# A nanobody against a bacterial fucosyltransferase

The surface covered by this nanobody, on the alpha-1,2-fucosyltransferase of Phocaeicola vulgatus, combined aromatic and aliphatic side chains from helices and loops with a polar patch beside the strands.

Target sequence: MSEKNQSLLKDIQNSNSVGVHIRRGDYMTKQNLVIFGNICTQKYYHDAIRIITEKVNDAVFYVFSDDISWVQTHLDIPNAVYVNWNTGESSIYDMYLMSSCKYNIIANSTFSYWAARLNKKTNMVIYPSKWYNTFTPDIFPESWCGI

Starting nanobody: QVQLQESGGGLVAAGGSLRLSCAASGNTFFIEAMGWYRQAPGKERELVASILQFGLPNYADSVKGRFTISRDNAKNTVYLAMASLKPEDTAVYYCAAALGFGLGPLAFGSEEYAYWGQGTQVTVSS

In silico complex, binder last:
Amino acid sequence: MSEKNQSLLKDIQNSNSVGVHIRRGDYMTKQNLVIFGNICTQKYYHDAIRIITEKVNDAVFYVFSDDISWVQTHLDIPNAVYVNWNTGESSIYDMYLMSSCKYNIIANSTFSYWAARLNKKTNMVIYPSKWYNTFTPDIFPESWCGI
Amino acid sequence: QVQLQESGGGLVAAGGSLRLSCAASGNTFFIEAMGWYRQAPGKERELVASILQFGLPNYADSVKGRFTISRDNAKNTVYLAMASLKPEDTAVYYCAAALGFGLGPLAFGSEEYAYWGQGTQVTVSS
């Protein structure tokens, strides 16, 4: 694990860290849009962030996204740290970093679902209460917060 | 490293039924999609059915209503229940698995399936 990821891990462990996964590429194909689209909207992320900021003083939002530029221009995320250097096979380090956060805001993505599920120290996980556009599987622990 | 082991192929009369199984072993945690492709002699490999980790199925039009895909995550096994079989269903059936890495979207082409079984022959006699 690189020095940059090791340094970020220390920051995550020493802060009121919130791992946020934002997946934008679902709109790039008709198939992905039909299955996953219009679930994790701007409203979803604004609502999730509001819940965290109302409960957690000095939260630091660690932002993981396939489109960091879009996030920076369309979402107002307070105290944001954009994690934009893990690509390809290094994506596993993003899962590890997200699973080390004290809070998680996940997308309807198995990548962030498992990051939160493996997070043994999480204080709260916020997830979209709708998962696939045709049905929502029964996969969420009772302790997680569906919105 | 994922290994896929197929079973359940064979010879069956038209109108009959078969159930294919595919057990995945190794690093199965990251398997997002599993599915069945088939290839008849002289034809291109085609999707038959696929299923996402949390149970969303997809079927080729030619098998809708006759085939059912299901997934047992506890056993890391996917099943294809094939009913009302026709001679046109004769093919080698391959199990395939796609991993769900990263922050971005899934890709659903056959080129996105990284792991493949050895294939099992299904022959439907008229």
């Amino acid at each position: 694990m690189s020095e940059k990821n090791q340094s970020l891990l220390k920051d995550i462990q020493n802060s009121n860290s919130v791992g946020v996964h934002i997946r934008r590429g679902d709109y790039m194909t008709k198939q992905n849009l039909v299955i996953f689209g219009n679930i994790c909207t701007q409203k979803y992320y604004h609502d999730a962030i509001r819940i965290i900021t109302e409960k957690v003083n000095d939260a630091v939002f660690y932002v993981f996204s396939d489109d960091i530029s879009w996030v920076q221009t369309h979402l107002d995320i307070p105290n944001a740290v954009y994690v934009n250097w893990n690509t390809g096979e290094s994506s596993i380090y993003d899962m590890y970093l997200m699973s080390s956060c004290k809070y998680n805001i996940i997308a309807n993505s198995t990548f962030s679902y498992w990051a939160a599920r493996l997070n043994k120290k999480t204080n709260m996980v916020i997830y979209p209460s709708k998962w696939y556009n045709t049905f929502t599987p029964d996969i969420f622990p009772e302790s997680w917060c569906g919105i | 490293q994922v290994q896929l082991q197929e079973s359940g192929g064979g010879l069956v009369a038209a109108g009959g039924s078969l159930r294919l199984s595919c057990a995945a072993s190794g690093n199965t945690f990251f398997i997002e999609a599993m599915g069945w492709y088939r290839q008849a002699p002289g034809k291109e490999r085609e999707l038959v059915a696929s299923i996402l980790q949390f149970g969303l199925p997809n079927y080729a039009d030619s098998v809708k209503g006759r085939f059912t895909i299901s997934r047992d995550n506890a056993k890391n096994t996917v099943y294809l229940a094939m009913a009302s079989l026709k001679p046109e269903d004769t093919a080698v059936y391959y199990c395939a698995a796609a991993l769900g890495f990263g922050l971005g979207p899934l890709a659903f082409g056959s080129e996105e399936y990284a792991y493949w079984g050895q294939g099992t022959q299904v022959t439907v006699s008229s």

Binding was judged by scoring the interfaces of predicted structures, so both structures and outcomes were computed, never measured. Residues are numbered sequentially along each chain, without an antibody numbering scheme. Each mutant was made from, and compared with, the best design so far. Substitutions always belong to the nanobody, and the residues they touch belong to the target.

## CDR2 and CDR3 around the target's Ile35 and Phe36

We began with Leu56→Pro in CDR2, where leucine lay against the target's Ile35, Tyr132 and Phe135. The prediction was severely damaging. No reliable binding pose emerged, so new contacts could not be assigned. Proline restricts the backbone and lacks an amide hydrogen, which may have distorted the loop.

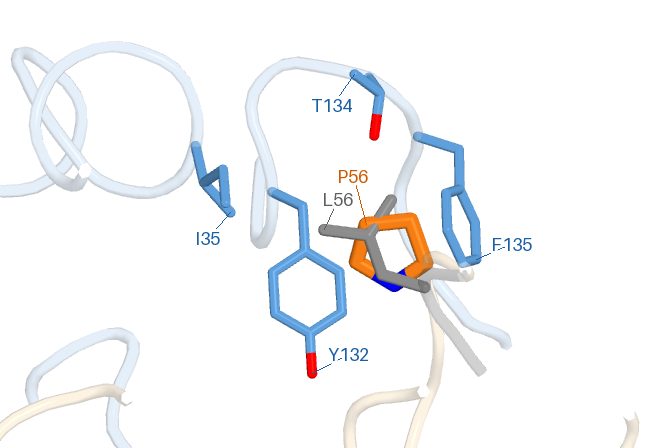
Leu56→Pro beside Ile35, Tyr132 and Phe135, with the old side chain gray, the new one orange and target residues blue. In every panel, a dashed line is a polar contact in that particular model; the text goes by what most predictions agree on, which may be fewer bonds.

Gly104→Val added a side chain in CDR3, where glycine only grazed Arg23 and Asp66. This was predicted to diminish binding. Valine met Phe36 and made a backbone hydrogen bond to Asp26, but the pose shifted, and the nanobody's Leu103 lost the target's His21 and Phe64. The branched residue probably displaced its neighbour.

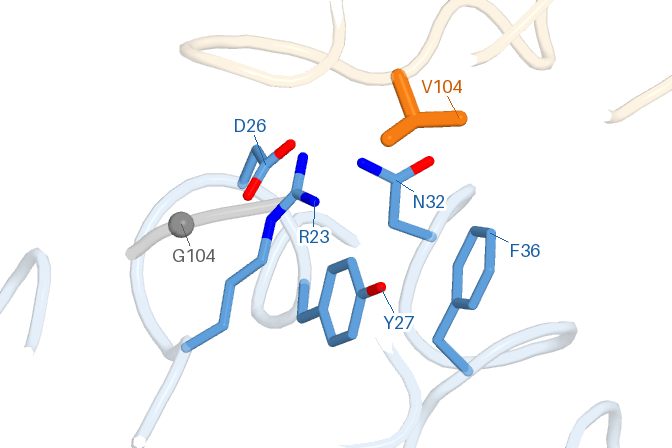
Gly104→Val near the target's Arg23, Asp26 and Phe36, with the old binder laid onto the new pose.

Phe108→Ser removed a CDR3 ring that rested on Ile35. The substitution was predicted to be damaging. Serine hydrogen-bonded to Gln31, but the nanobody's Leu56 also left Ile35, and its Leu103 lost a backbone bond to His21. A polar contact apparently could not replace the hydrophobic cover.

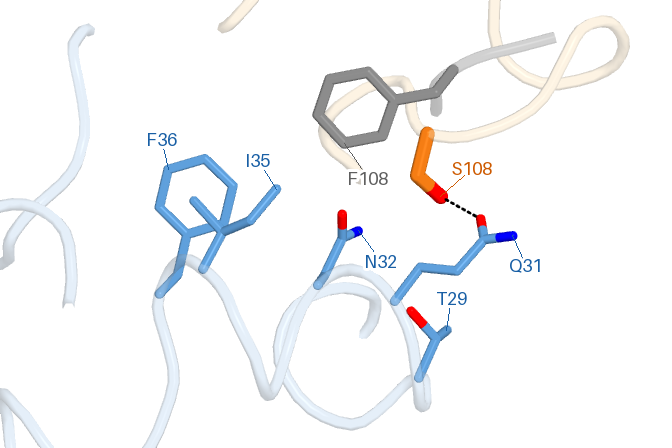
Phe108→Ser beside the target's Gln31 and Ile35.

In Leu106→Phe, the outgoing leucine touched Phe36 and bonded through its backbone to Asn32. Predicted binding was boosted, making this the best design so far. Phenylalanine kept the backbone bond but no longer packed against Phe36, so the contacts did not explain the gain.

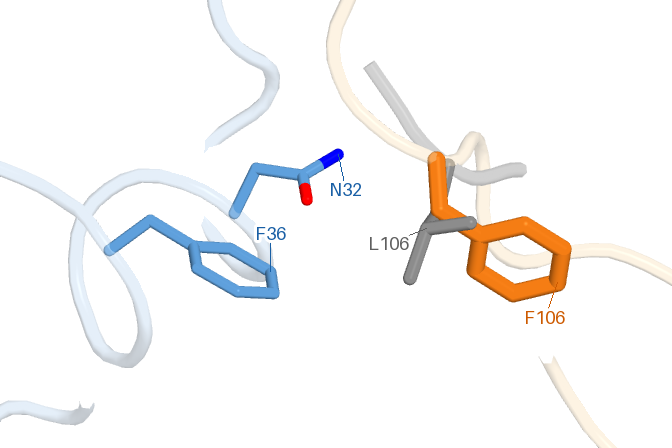
Leu106→Phe near the target's Asn32 and Phe36.

## Near the target's Trp114 and Tyr132

Phe29→Ile in CDR1 came together with Gly102→Arg in CDR3. The phenylalanine sat against Trp114, while the glycine just brushed Phe111. The pair was predicted to be advantageous and was carried forward. Both replacements touched much what their predecessors had. Elsewhere, the nanobody's Gln53 settled against Trp114, its Phe54 gained a backbone bond to Tyr132, and its Pro105 met Gly25. The loops may have seated better, though neither substitution could be credited alone.

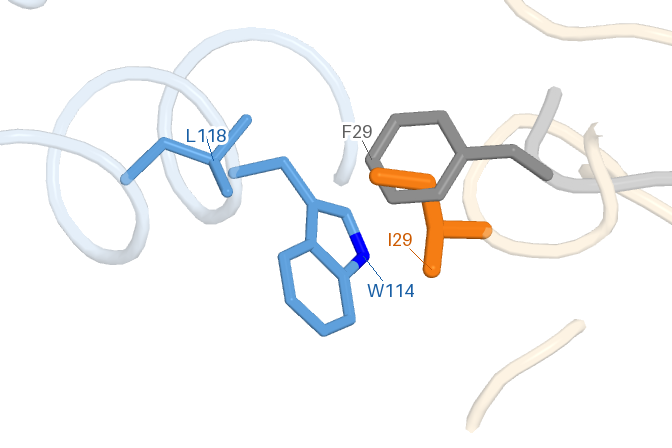
Phe29→Ile beside the target's Trp114 and Leu118.

Gly55→Glu altered a CDR2 residue in faint contact with Tyr132 and Phe135. Predicted binding diminished sharply. Glutamate found no stable partner, and the nanobody's neighbouring Phe54 lost its backbone bond to Tyr132. Glycine may have allowed a turn that glutamate could not easily adopt.

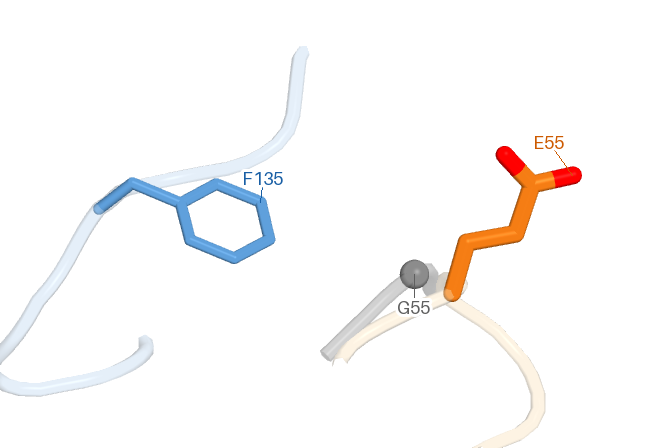
Gly55→Glu near the target's Phe135.

## CDR3 and the surface around the target's Arg23

Gly104→Leu and Phe106→Val replaced the glycine close to Arg23 and Asp66 and the residue whose backbone bonded to Asn32. Together they were predicted to be highly damaging. Valine retained that bond and reached Phe36, while leucine only skimmed Arg23 and Asp26. The nanobody's Ile29 and Gln53 stopped packing on Trp114. Crowding at 104 would fit the earlier valine result there, although either substitution could have contributed.

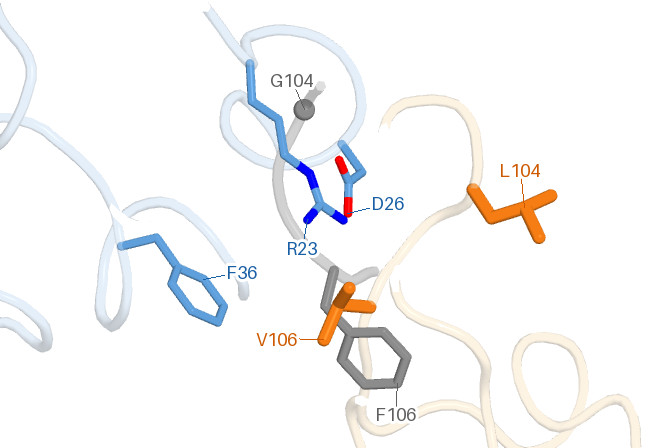
Gly104→Leu and Phe106→Val near the target's Arg23, Asp26 and Phe36, with the old binder laid onto the new pose.

Another mutant combined Phe30→Gly, Phe101→Leu, Leu103→Thr and Pro105→Leu. The phenylalanines touched Met95 and Ile92, respectively. Leu103 lay among His21, Phe64, Ser65, Asp66 and Phe111, and the proline met Arg23, Gly25 and Asn32. The predicted damage was severe, and the mutant could not be placed with confidence. Shrinking several hydrophobic side chains at once probably removed too much packing.

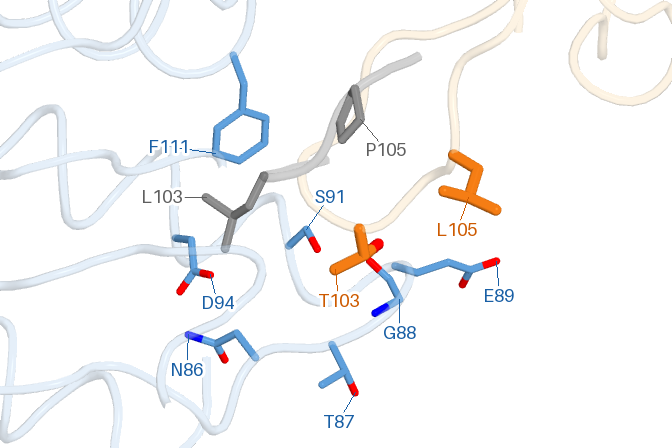
Leu103→Thr and Pro105→Leu near the target's Ser91, Asp94 and Phe111, with the mutant laid onto the earlier design's pose.

Next came Leu56→His, Pro105→Tyr, Ala107→Gly and Ala114→Asn. The leucine covered Ile35, Tyr132 and Phe135, the proline touched Arg23, Gly25 and Asn32, and neither alanine had a lasting contact. The set was predicted to boost binding and became the best design so far.

Histidine kept Ile35 and Tyr132 and hydrogen-bonded to Thr134. Tyrosine spread across Arg23, Met28, Asn32 and Phe36, while the other two replacements made no steady contact. The nanobody's Asn58 gained a bond to Gln31, though its Glu32 lost its bond to Thr110. The two new rings were plausible contributors, but their separate shares remained unknown.

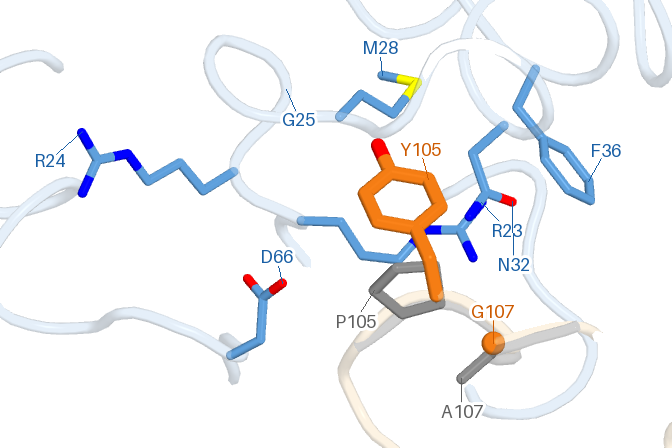
Pro105→Tyr and Ala107→Gly near the target's Arg23, Met28, Asn32 and Phe36.

Ile29→Leu, Leu52→Arg, Asn58→Glu and Phe106→Glu then reached across all three loops. Ile29 touched Trp114 and Leu118, Leu52 lay against Phe36 and Tyr132, Asn58 bonded to Gln31, and the Phe106 backbone bonded to Asn32. This combination was predicted to diminish binding greatly. The pose moved. Arginine kept its predecessor's partners, but leucine held only Trp114, and both glutamates lost the old hydrogen bonds. Adding charges around a largely uncharged patch may have been costly.

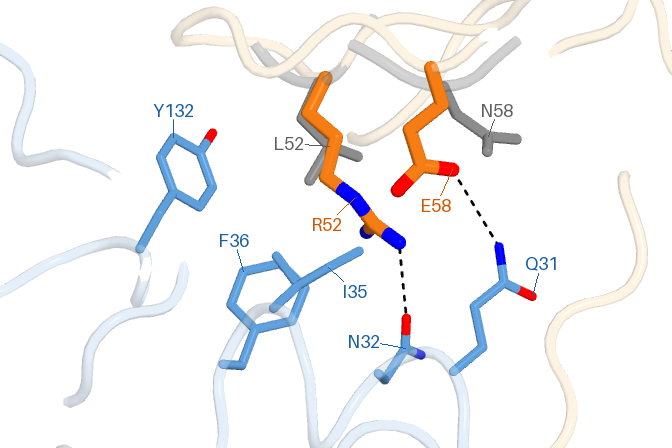
Leu52→Arg and Asn58→Glu near the target's Gln31, Ile35, Phe36 and Tyr132.

## Position 105 of CDR3

Tyr105→Arg exchanged the ring lying over Arg23, Met28, Asn32 and Phe36 for a flexible, positively charged chain. The outcome was a steep predicted loss of binding. Arginine scarcely reached Arg23 and Asp26, and a new salt bridge from the nanobody's Glu32 to the target's Arg23 did not compensate. Lost ring packing was the likely cause, perhaps compounded by repulsion between the arginines.

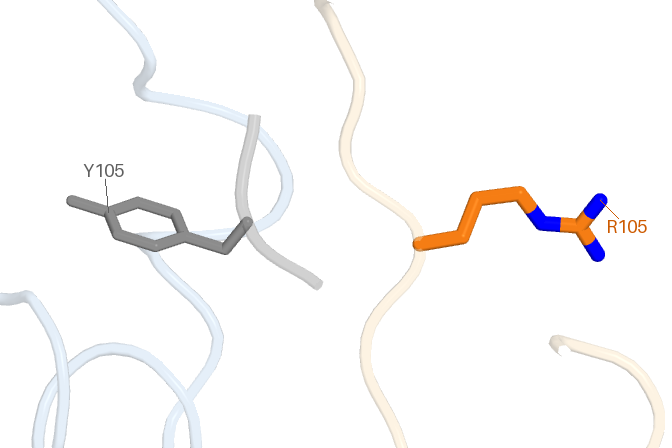
Tyr105→Arg, with the old binder laid onto the new pose and no target residue close enough to be drawn.

Tyr105→Trp placed a larger ring at the same site. It was predicted to be tolerated, with binding about unchanged, and tyrosine was retained. Tryptophan preserved the tyrosine's partners, added Tyr27 and hydrogen-bonded to the backbone of Arg24. Either ring evidently covered the patch, and the additional contacts brought no clear benefit.

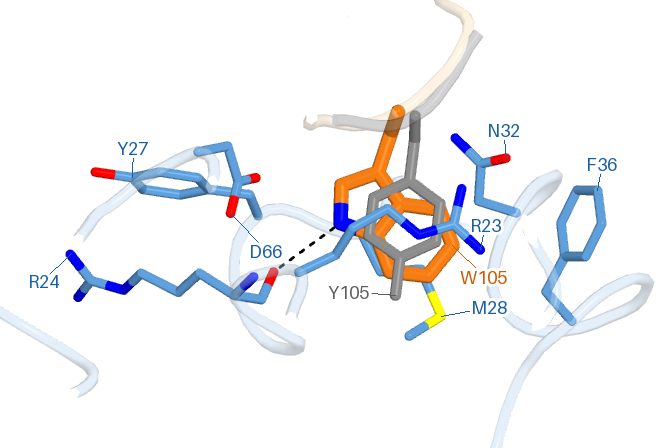
Tyr105→Trp among the target's Arg23, Arg24, Tyr27, Met28, Asn32 and Phe36.

Tyr105→Ile offered those same tyrosine partners a shorter, branched side chain. Here the prediction was damaging, though less so than with arginine. Isoleucine kept Arg23 and Asn32 but missed Met28 and Phe36. Taken together, the series suggested that hydrophobicity alone was insufficient and that the reach of a broad ring mattered.

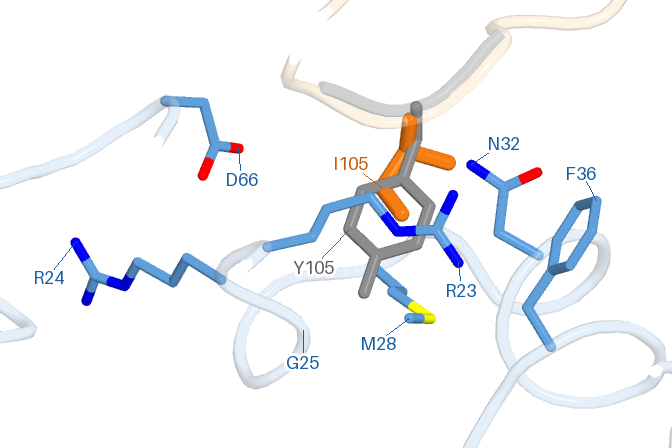
Tyr105→Ile near the target's Arg23, Met28, Asn32 and Phe36.

## The aromatic pocket around CDR2

Phe54→Tyr was paired with Gly104→Ile. The phenylalanine nestled among Tyr113, Trp114, Tyr132, Pro137 and Ile139, while the glycine lightly touched Arg23 and Asp66. The pair was predicted to be severely damaging, leaving no trustworthy pose. A hydroxyl may have fitted poorly in that hydrophobic pocket, but bulk at 104 had already accompanied losses, so tyrosine could not be singled out.

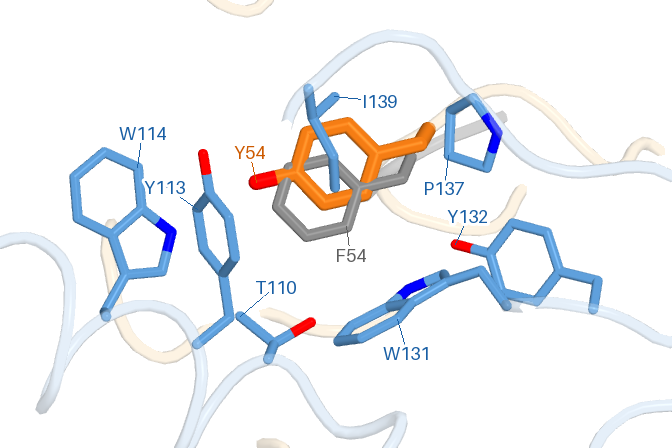
Phe54→Tyr among the target's Tyr113, Trp114, Tyr132, Pro137 and Ile139.

Gln53→Leu, Phe54→Leu, Phe101→Trp and Phe108→Asn followed. Gln53 hydrogen-bonded to Trp114, and Phe54 occupied the pocket just described. Phe101 covered Ser91, Ile92, Met95 and Phe111, and Phe108 met Gln31 and Ile35. Predicted binding fell drastically, and the modelling settled on no dependable arrangement. Leucine could not supply glutamine's side-chain hydrogen bond, and two rings were removed while another grew, so several causes were plausible.

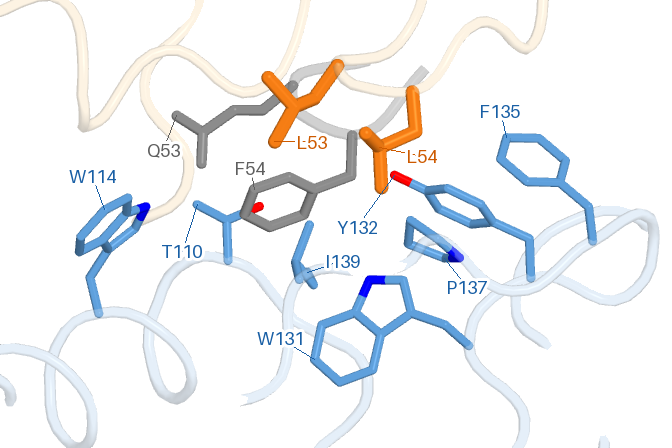
Phe54→Leu and Gln53→Leu near the target's Trp114, Tyr132, Pro137 and Ile139.

## Around the target's His21, Thr110 and Phe111

One mutant carried Leu52→Ile, Asn58→Arg, Phe101→Ser and Leu103→Ala. Leu52 touched Phe36 and Tyr132, Asn58 bonded to Gln31, and Phe101 covered the patch around Ile92. Leu103 packed against Phe64, Ser65, Asp66 and Phe111, with a backbone bond to His21. The substitutions were predicted to be strongly damaging. Isoleucine and arginine preserved their predecessors' contacts, but serine and alanine hardly reached the target, and the pose shifted. The lost CDR3 packing seemed the likelier explanation.

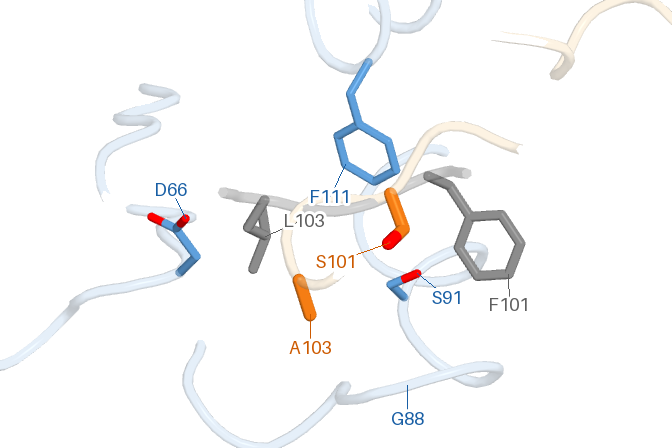
Leu103→Ala and Phe101→Ser near the target's Asp66, Ser91 and Phe111, with the old binder laid onto the new pose.

Glu32→Trp and Arg102→Val changed nanobody residues that only brushed Thr110 and Phe111, respectively. They were predicted to diminish binding substantially. Tryptophan packed against Thr110, whereas valine had no steady partner. Hydrogen bonds to the target's Trp114, Gln31 and His21 disappeared elsewhere, suggesting that one or both substitutions disturbed how the loops sat.

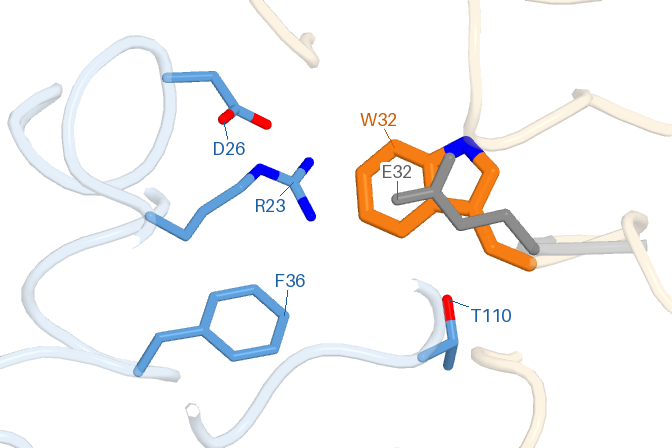
Glu32→Trp near the target's Arg23, Phe36 and Thr110.

Phe30→Trp, Leu103→Phe, Phe106→Leu and Phe108→Met reshaped several hydrophobic side chains. Phe30 touched Met95, Leu103 filled its site by Phe64 and Phe111, the Phe106 backbone bonded to Asn32, and Phe108 met Gln31 and Ile35. The predicted effect was heavily damaging. Tryptophan added Ile92, but the phenylalanine at 103 touched only His21 and Asp66, and the residues at 106 and 108 lost steady contact. CDR3 appeared to need particular shapes as well as hydrophobicity.

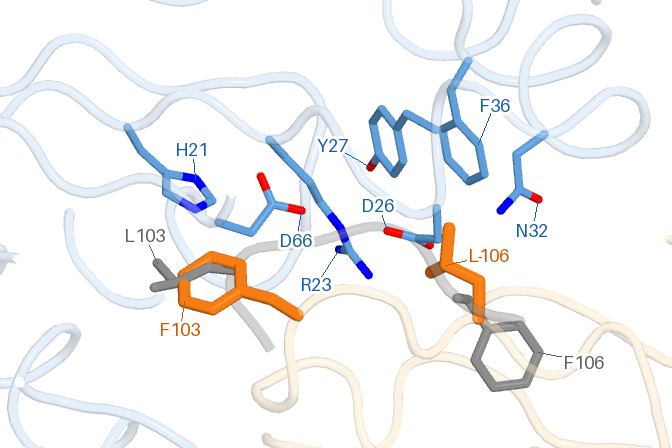
Leu103→Phe and Phe106→Leu near the target's His21, Asn32, Phe36 and Asp66.

## The whole interface

The best design overall carried Phe29→Ile, Leu56→His, Gly102→Arg, Pro105→Tyr, Leu106→Phe, Ala107→Gly and Ala114→Asn. It was predicted to bind far better than the starting nanobody, with a confidently modelled interface.

Final nanobody: QVQLQESGGGLVAAGGSLRLSCAASGNTIFIEAMGWYRQAPGKERELVASILQFGHPNYADSVKGRFTISRDNAKNTVYLAMASLKPEDTAVYYCAAALGFRLGYFGFGSEEYNYWGQGTQVTVSS

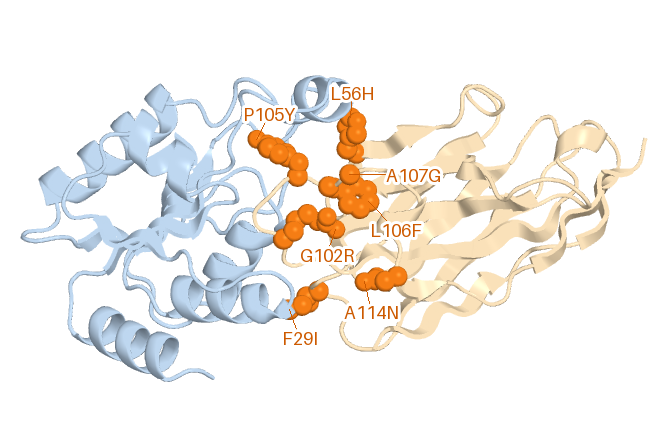
The final complex, with the target pale blue, the binder pale orange and side chains differing from the start shown as orange spheres.

The predictions favored hydrophobic anchors of well-matched size: the nanobody's Phe54 in the pocket by Tyr113 and Trp114, its Phe101 over Ile92 and Met95, and its Leu103 against Phe64 and Phe111. These were only ever replaced in combinations, so their individual importance was inferred. Single substitutions gave firmer support for tyrosine or tryptophan at 105, spanning the target's Arg23, Met28 and Phe36, for Phe108 over Ile35, and for phenylalanine over leucine at 106.

Around those anchors, the favored design placed Ile29 against Trp114 and Leu118, Phe30 on Met95, and Leu52 against Phe36 and Tyr132. Its Gln53, His56 and Asn58 supplied hydrogen bonds to the target's Trp114, Thr134 and Gln31, respectively.

The predictions also favored keeping the nanobody's glycines at 55 and 104, despite their faint contacts. They argued against proline at 56, arginine or isoleucine at 105, shrinking several anchors together, and any new contact that came at the cost of the existing packing and backbone hydrogen bonds.